Nanobody variants against a Bacillales oxidoreductase domain

A glutamate on a beta strand of the target lies within reach of an arginine, a tyrosine, a leucine and an aspartate of the starting nanobody. That target is an oxidoreductase molybdopterin-binding domain-containing protein from Bacillales, possibly just one domain of it.

Target sequence: MQEIKIEHFELGLSVTSPAEMAKLAGTSFKVEERVPETAGEAFDWHSWYSAWLQHAGKTEAAITPSYLIVEAADTFEASIPWEQLEQAAVLYQLNGEPLSKTGPIRLYVPNGSSKCLNVKSIVKLKIGYNAASEQEEAAYGFKHTFSADDLRKNK

Starting nanobody: EVQLVESGGGLVQPGGSLRLSCAASGFIIKYYSLSWVRQAPGKGLEWIGRIYGLGHKDYNPSLKSLVTISRDNSKNTLYLQMNSLRAEDTATYYCARDPLHNFGALDIWGQGTTVTVSS

Computed backbone of the complex, before any changes:
Amino acid sequence: MQEIKIEHFELGLSVTSPAEMAKLAGTSFKVEERVPETAGEAFDWHSWYSAWLQHAGKTEAAITPSYLIVEAADTFEASIPWEQLEQAAVLYQLNGEPLSKTGPIRLYVPNGSSKCLNVKSIVKLKIGYNAASEQEEAAYGFKHTFSADDLRKNK
Amino acid sequence: EVQLVESGGGLVQPGGSLRLSCAASGFIIKYYSLSWVRQAPGKGLEWIGRIYGLGHKDYNPSLKSLVTISRDNSKNTLYLQMNSLRAEDTATYYCARDPLHNFGALDIWGQGTTVTVSS
């Protein structure tokens, strides 16, 4: 199954697929144009996001998110400050075929502050906002299963 | 400066209804995901549900038929309507803000309001 979950601070929960994302993004390109020595077909992150907002009924006056969090199937996740996504590319195919072991999508962040922000096997996208976090730093690591007791850890 | 304050708790008989309020200050609630969470005496935290900026809601499946989350943006206030209350619903109820950050953590919590369901 090539399902990707989206959680957005205004629009809530939705589901998409690599093919649906690529269709909304409009233009596909060889990922090596942005990430040398990397094979496959990609679309531009911001092109997808703008089109997805319009598809969901949001206008261009939407509040700019503070960060994108990508969650991998193995529970790895990375938080990427929105400004580091300028050249971000979403890899969704290899040789015209859906990604297999590294799918459903992979993210490359050429302007990112760490190579750990290049996450594969992404199954969920969280798009967050926090006005007090204008100086967000990139973060990444593995998470354990979220439990009721885990709700207090950042308190 | 950023604060959440719950109110509306108290003693209620089994089968009764209660509406809790969560007043927010220092931020505009319509730009955030907000959750209700409860903790029964001697138990862990139990997530009840959440509301997103444009009003979409998501509930704990085991509680979905018993609760309704709503929001009044003009009052910057979140609500939890609870119906058909039972003794097991006795708990401290918290509202909490979810910036949708890493690891699923809630960043701002209220002090809680206590609901006791007893005959």
């Amino acid at each position: 199954m090539q399902e990707i979950k989206i959680e957005h601070f205004e629009l809530g929960l939705s589901v998409t697929s690599p093919a649906e994302m690529a269709k909304l993004a409009g233009t596909s390109f060889k990922v090596e144009e942005r990430v040398p020595e990397t094979a496959g077909e990609a679309f531009d992150w911001h092109s997808w996001y703008s089109a997805w907002l319009q598809h969901a009924g949001k206008t261009e006056a939407a509040i700019t998110p503070s960060y994108l969090i990508v969650e991998a199937a193995d529970t790895f996740e990375a938080s990427i400050p929105w400004e580091q996504l300028e050249q971000a590319a979403v890899l969704y195919q290899l040789n015209g075929e859906p990604l297999s072991k590294t799918g459903p999508i992979r993210l490359y962040v050429p302007n990112g502050s760490s190579k750990c922000l290049n996450v594969k096997s992404i199954v969920k996208l969280k798009i967050g906002y926090n006005a007090a976090s204008e100086q967000e730093e990139a973060a990444y690591g593995f998470k354990h299963t979220f439990s009721a007791d885990d709700l207090r850890k950042n308190k | 400066e950023v604060q959440l304050v719950e109110s509306g708790g108290g003693l209620v008989q089994p089968g009764g209804s209660l509406r809790l309020s969560c007043a927010a200050s220092g931020f505009i609630i319509k730009y955030y995901s907000l959750s209700w969470v409860r903790q029964a005496p001697g138990k862990g935290l139990e997530w009840i549900g959440r509301i997103y900026g444009l009003g979409h809601k998501d509930y704990n499946p085991s509680l979905k038929s018993l609760v309704t989350i709503s929001r009044d943006n003009s009052k910057n206030t979140l609500y939890l309507q609870m119906n058909s209350l039972r003794a097991e619903d006795t708990a401290t109820y918290y509202c909490a803000r979810d910036p949708l950050h890493n690891f699923g953590a809630l960043d701002i919590w209220g002090q809680g309001t206590t609901v006791t369901v007893s005959s």

All structures and binding effects here are computed, not measured, and may be mistaken. Numbering runs sequentially along each chain rather than by an antibody scheme.

The glutamate is target E7, which forms a salt bridge with binder R50. CDR2 lies along target E7 to L13, CDR1 meets the loop around target Y129, and CDR3 reaches target Y67 and E77. Each variant is made from and compared with the template, the best design so far, initially the starting nanobody.

What happens with Y52K/L100N? Binder Y52 in CDR2 hydrogen-bonds to target E7 and rests against F9 and G12, while binder L100 in CDR3 lies against target E7, H8 and F9.

Result: The pair is expected to reduce affinity greatly, and no reliable binding pose emerges. Losing nonpolar cover around target F9 may be responsible, though the two effects cannot be separated.

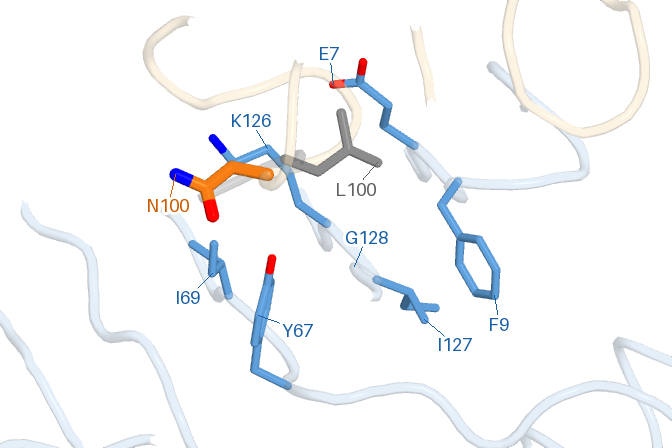
L100N is overlaid on the template's pose near target E7, F9 and K126, with the old side chain gray, the new one orange and target residues blue. Here and below, any dashes link polar atoms that lie close in one sampled model; the text goes by what most predictions agree on, which may be fewer bonds.

How does S33Q fare? Binder S33 in CDR1 only grazes target F9, and glutamine reaches farther.

Result: Predicted affinity falls sharply, and the nanobody cannot be placed with confidence. There may be room here only for a small side chain.

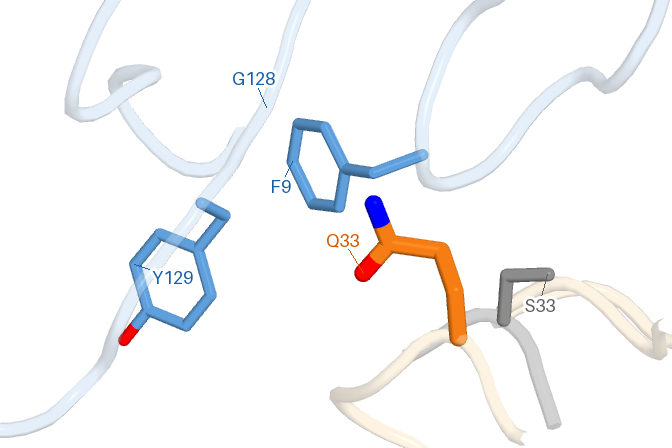
S33Q is shown with target F9, G128 and Y129.

What follows from G53Y/L106Y? Binder G53 makes a backbone-to-backbone hydrogen bond with target F9, and binder L106 in CDR3 brushes target L151.

Result: A large loss of affinity is expected, with no dependable pose. A ring at position 53 could crowd the paired backbones, but L106Y may also contribute.

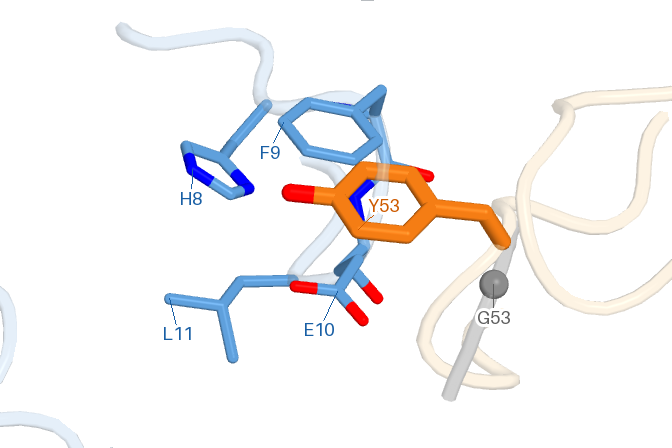
G53Y is overlaid on the template's pose beside target H8, F9, E10 and L11.

What does Y52R do alone? It replaces the tyrosine bonded to target E7 with a positively charged side chain.

Result: This substitution is expected to reduce affinity severely, leaving the pose uncertain. A charge complementary to target E7 apparently cannot replace a flat ring fitted against target F9 and G12.

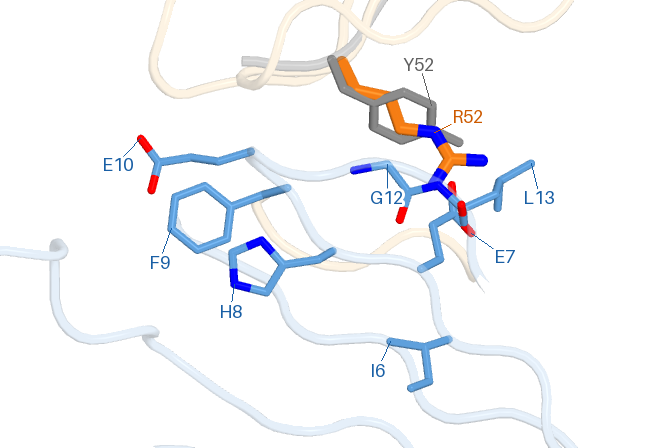
Y52R is overlaid on the template's pose near target E7, F9, G12 and L13.

How does the interface respond to L54F? Binder L54 in CDR2 touches target E10 and L11, and its backbone bonds to that of E10.

Result: Modelled affinity drops steeply, and no convincing complex forms. Both side chains are hydrophobic, so the ring's bulk or rigidity is the likelier problem.

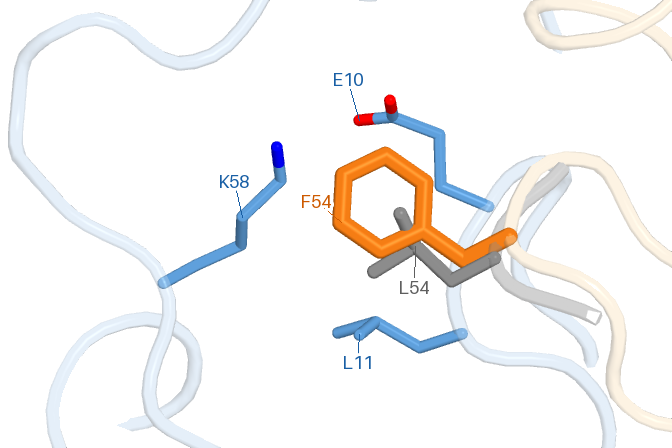
L54F is overlaid on the template's pose beside target E10, L11 and K58.

What about Y32L/L100Q? Binder Y32 in CDR1 leans on target Y129 and N130 and bonds to the backbone of A131, while binder L100 covers target E7 to F9.

Result: Together they are expected to reduce affinity greatly, and the pose is unresolved. A polar amide at position 100 may suit the target F9 region poorly, but again it is not tested alone.

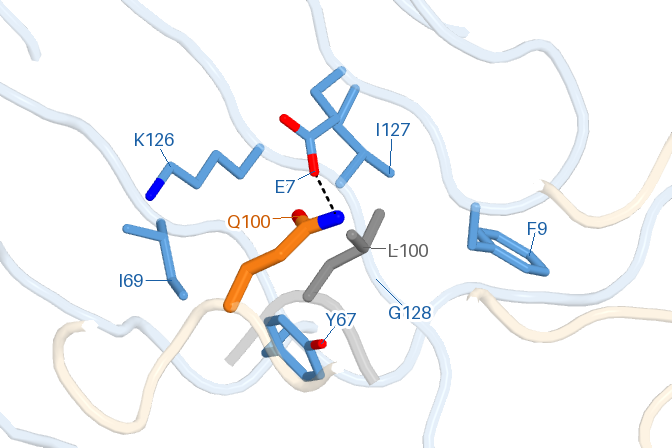
L100Q is shown among target E7, F9, Y67 and K126.

Where does G53V/N102P lead? Binder G53 pairs with the backbone of target F9, and binder N102 in CDR3 touches target S79.

Result: The variant is expected to reduce affinity. V53 keeps the backbone bond and contacts target F9 and E10, P102 meets target I69 and S79, and binder S33 gains a bond to the target F9 backbone. However, binder Y31 loses target I63 and Y129, and binder Y32 no longer rests on target N130. The local gains seem to come at CDR1's expense.

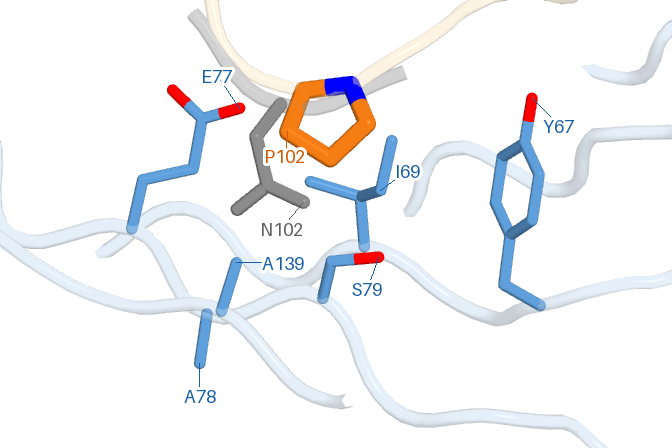
N102P is shown with target I69, E77 and S79.

What is the effect of Y32H? A smaller ring replaces the tyrosine that reaches target Y129, N130 and A131.

Result: Affinity is expected to stay about the same, and the template is retained. H32 contacts only target Y129. Elsewhere, binder Y31 loses that same residue and binder F103 loses its backbone bond to target E77, while binder D98 no longer lies near the like-charged target E7. A ring against target Y129 may be enough at position 32.

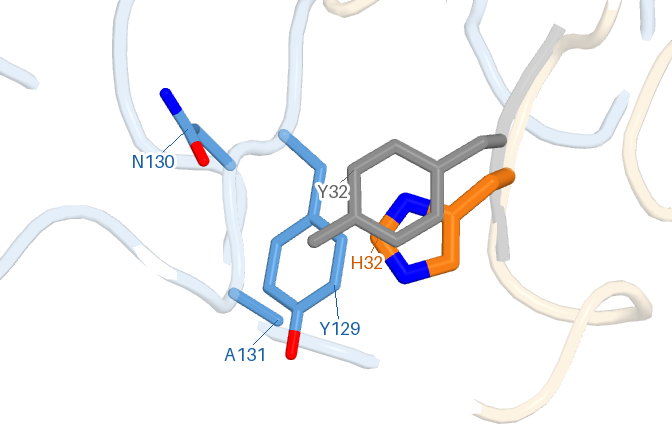
Y32H is shown beside target Y129, N130 and A131.

How does H101V compare? Binder H101 in CDR3 rests on target Y67, hydrogen-bonds to target E136, and bonds through its backbone to target K126.

Result: Lower affinity is predicted. V101 still touches target Y67 but makes neither bond, and binder F103 parts from target G141. Valine branches close to the backbone and may distort this part of the loop.

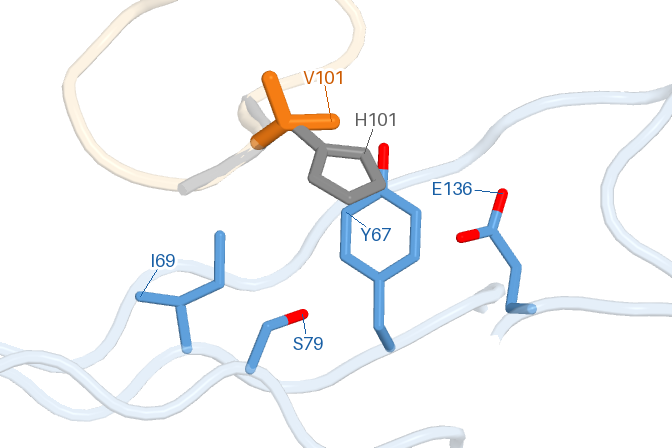
H101V is shown with target Y67, I69, S79 and E136.

What comes of I29F? Binder I29 sits in CDR1 and has no persistent contact with the target.

Result: The substitution is expected to enhance affinity greatly, and this variant becomes the template. F29 makes no lasting target contact either, but binder S33 now bonds to the backbone of target F9 and binder P99 meets target N130. Binder D98 no longer sits close to target E7, and binder L54 loses target L11. The benefit is presumably indirect, perhaps through internal packing that positions the loops.

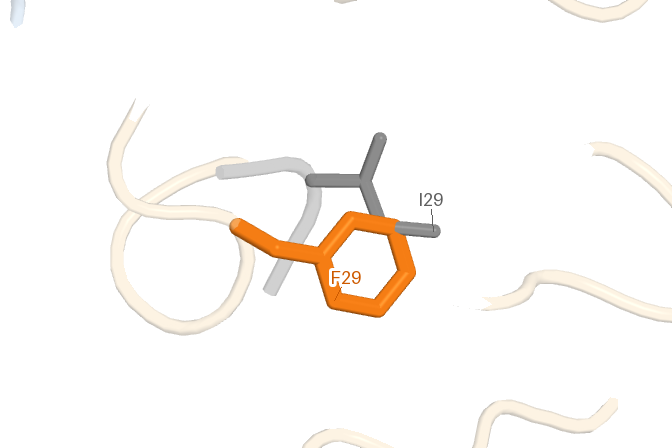
I29F is shown with no target residue near enough to draw.

With F29 in place, what does R97T/L100Y do? In CDR3, binder R97 just skims target N130, and binder L100 lies on the stretch around target H8.

Result: Affinity is expected to fall heavily, with no trustworthy pose. Tyrosine may be too large at position 100, or R97 may support the loop's shape.

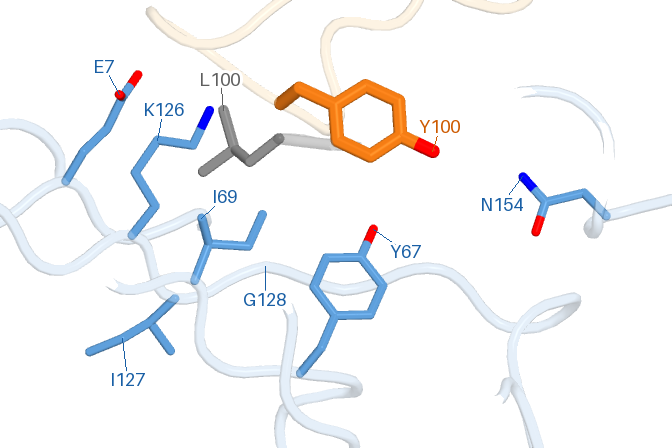
L100Y is overlaid on the template's pose near target E7, Y67 and K126.

And Y32W/F103P? In this template, binder Y32 touches target Y129 and bonds to target N130 and the A131 backbone. Binder F103 in CDR3 nestles against target E77, F142 and K143.

Result: The combination is expected to reduce affinity strongly. W32 stays against target Y129 and N130 without the hydrogen bonds, P103 has no stable target contact, and neighbouring CDR3 contacts rearrange. Since histidine is tolerated at position 32 without those bonds, losing the F103 ring is a plausible cause, although tryptophan's bulk could also matter.

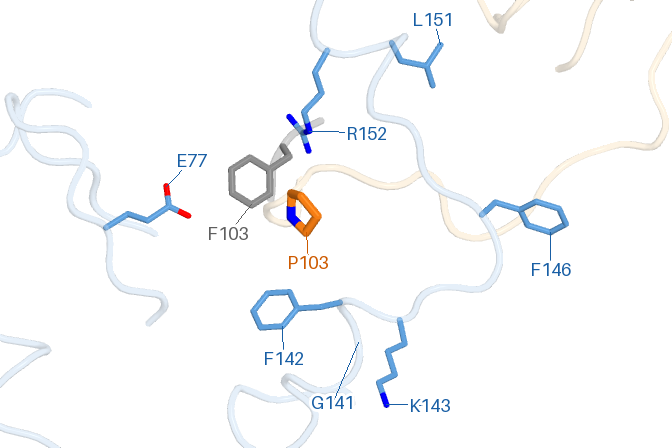
F103P is shown with target E77, G141, F142 and K143.

What does Y31D bring? Binder Y31 in CDR1 lies against target I63 and Y129.

Result: Much weaker binding is predicted, and no pose is well defined. A short, charged side chain is probably a poor partner for this largely nonpolar patch.

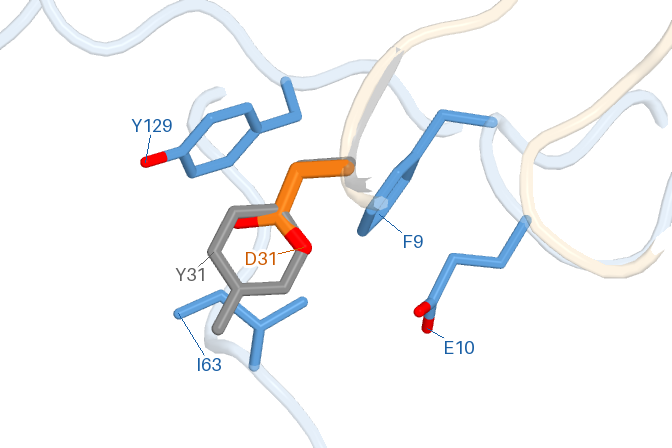
Y31D is overlaid on the template's pose near target F9, E10, I63 and Y129.

How does Y52E behave? In the current template, binder Y52 bonds to target E7 and contacts target F9, G12 and L13.

Result: It is expected to reduce affinity greatly. E52 lies near the like-charged target E7 and forms a salt bridge with target K126, while the pose shifts and CDR1 exchanges contacts. Repulsion may contribute, but positive residues also fare badly here, which points to the missing ring as the shared cause.

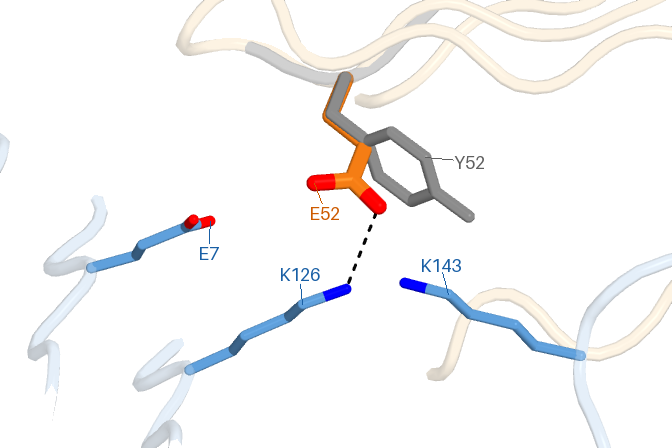
Y52E is shown near target E7, K126 and K143, with the template overlaid on the variant's pose.

What happens with H56Y/H101G? Binder H56 in CDR2 touches target L11 and bonds to its backbone. Binder H101 now bonds to target Y67 and N130, and through its own backbone to target K126.

Result: The pair is expected to enhance affinity, and both substitutions are kept. Y56 settles against target G12 and L13, and G101 preserves the backbone bond to target K126 that valine loses, although binder N102 parts from target I69. Better packing at position 56, backbone freedom at 101, or both could explain the gain.

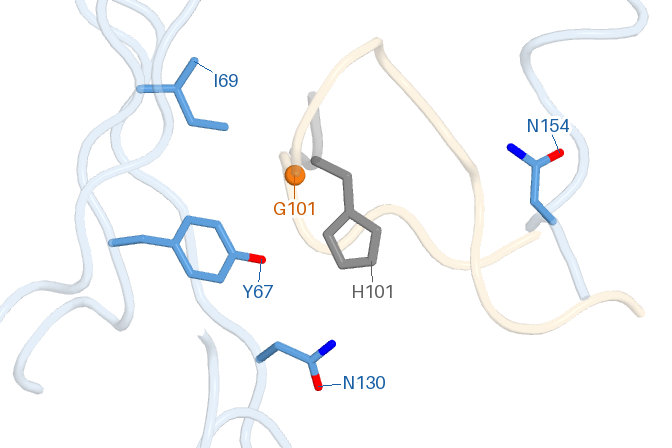
H101G is shown with target Y67, I69, N130 and N154.

The best design overall carries I29F/H56Y/H101G. Its interface is modelled with confidence, and its predicted affinity is far above that of the start.

Final nanobody: EVQLVESGGGLVQPGGSLRLSCAASGFIFKYYSLSWVRQAPGKGLEWIGRIYGLGYKDYNPSLKSLVTISRDNSKNTLYLQMNSLRAEDTATYYCARDPLGNFGALDIWGQGTTVTVSS

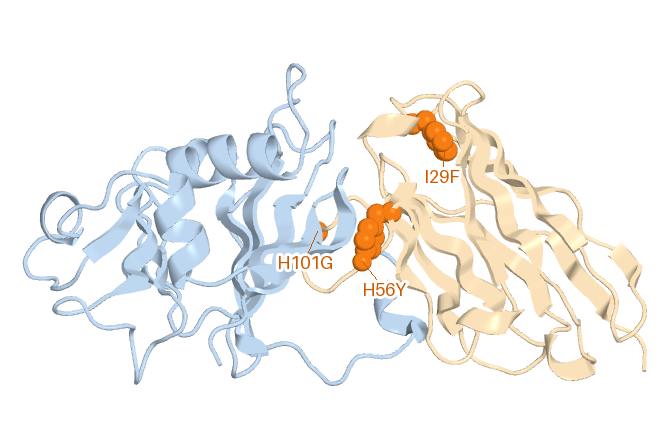
The final complex shows the target in pale blue and the binder in pale orange, with the I29F, H56Y and H101G positions as orange spheres.

What, then, does this target want? Along target E7 to L13, the predictions favor a binder with R50 for the salt bridge, an aromatic Y52, small residues at 33 and 53, and leucines at 54 and 100, although 53 and 100 are changed only alongside other positions. Around target Y129 they favor binder Y31 and a modest ring at 32, with F29 probably shaping the loops from behind.

Binder Y56 and G101 are favored as a pair, with F103 retained against target E77 and K143. Framework V37, L45, W47 and W109, none of them varied, cover the patch formed by target A148, L151 and R152. The predictions argue against a charge of either sign at binder position 52, aspartate at 31, valine at 101, and added bulk at 33 or 54, where the binder bonds to the target's backbone.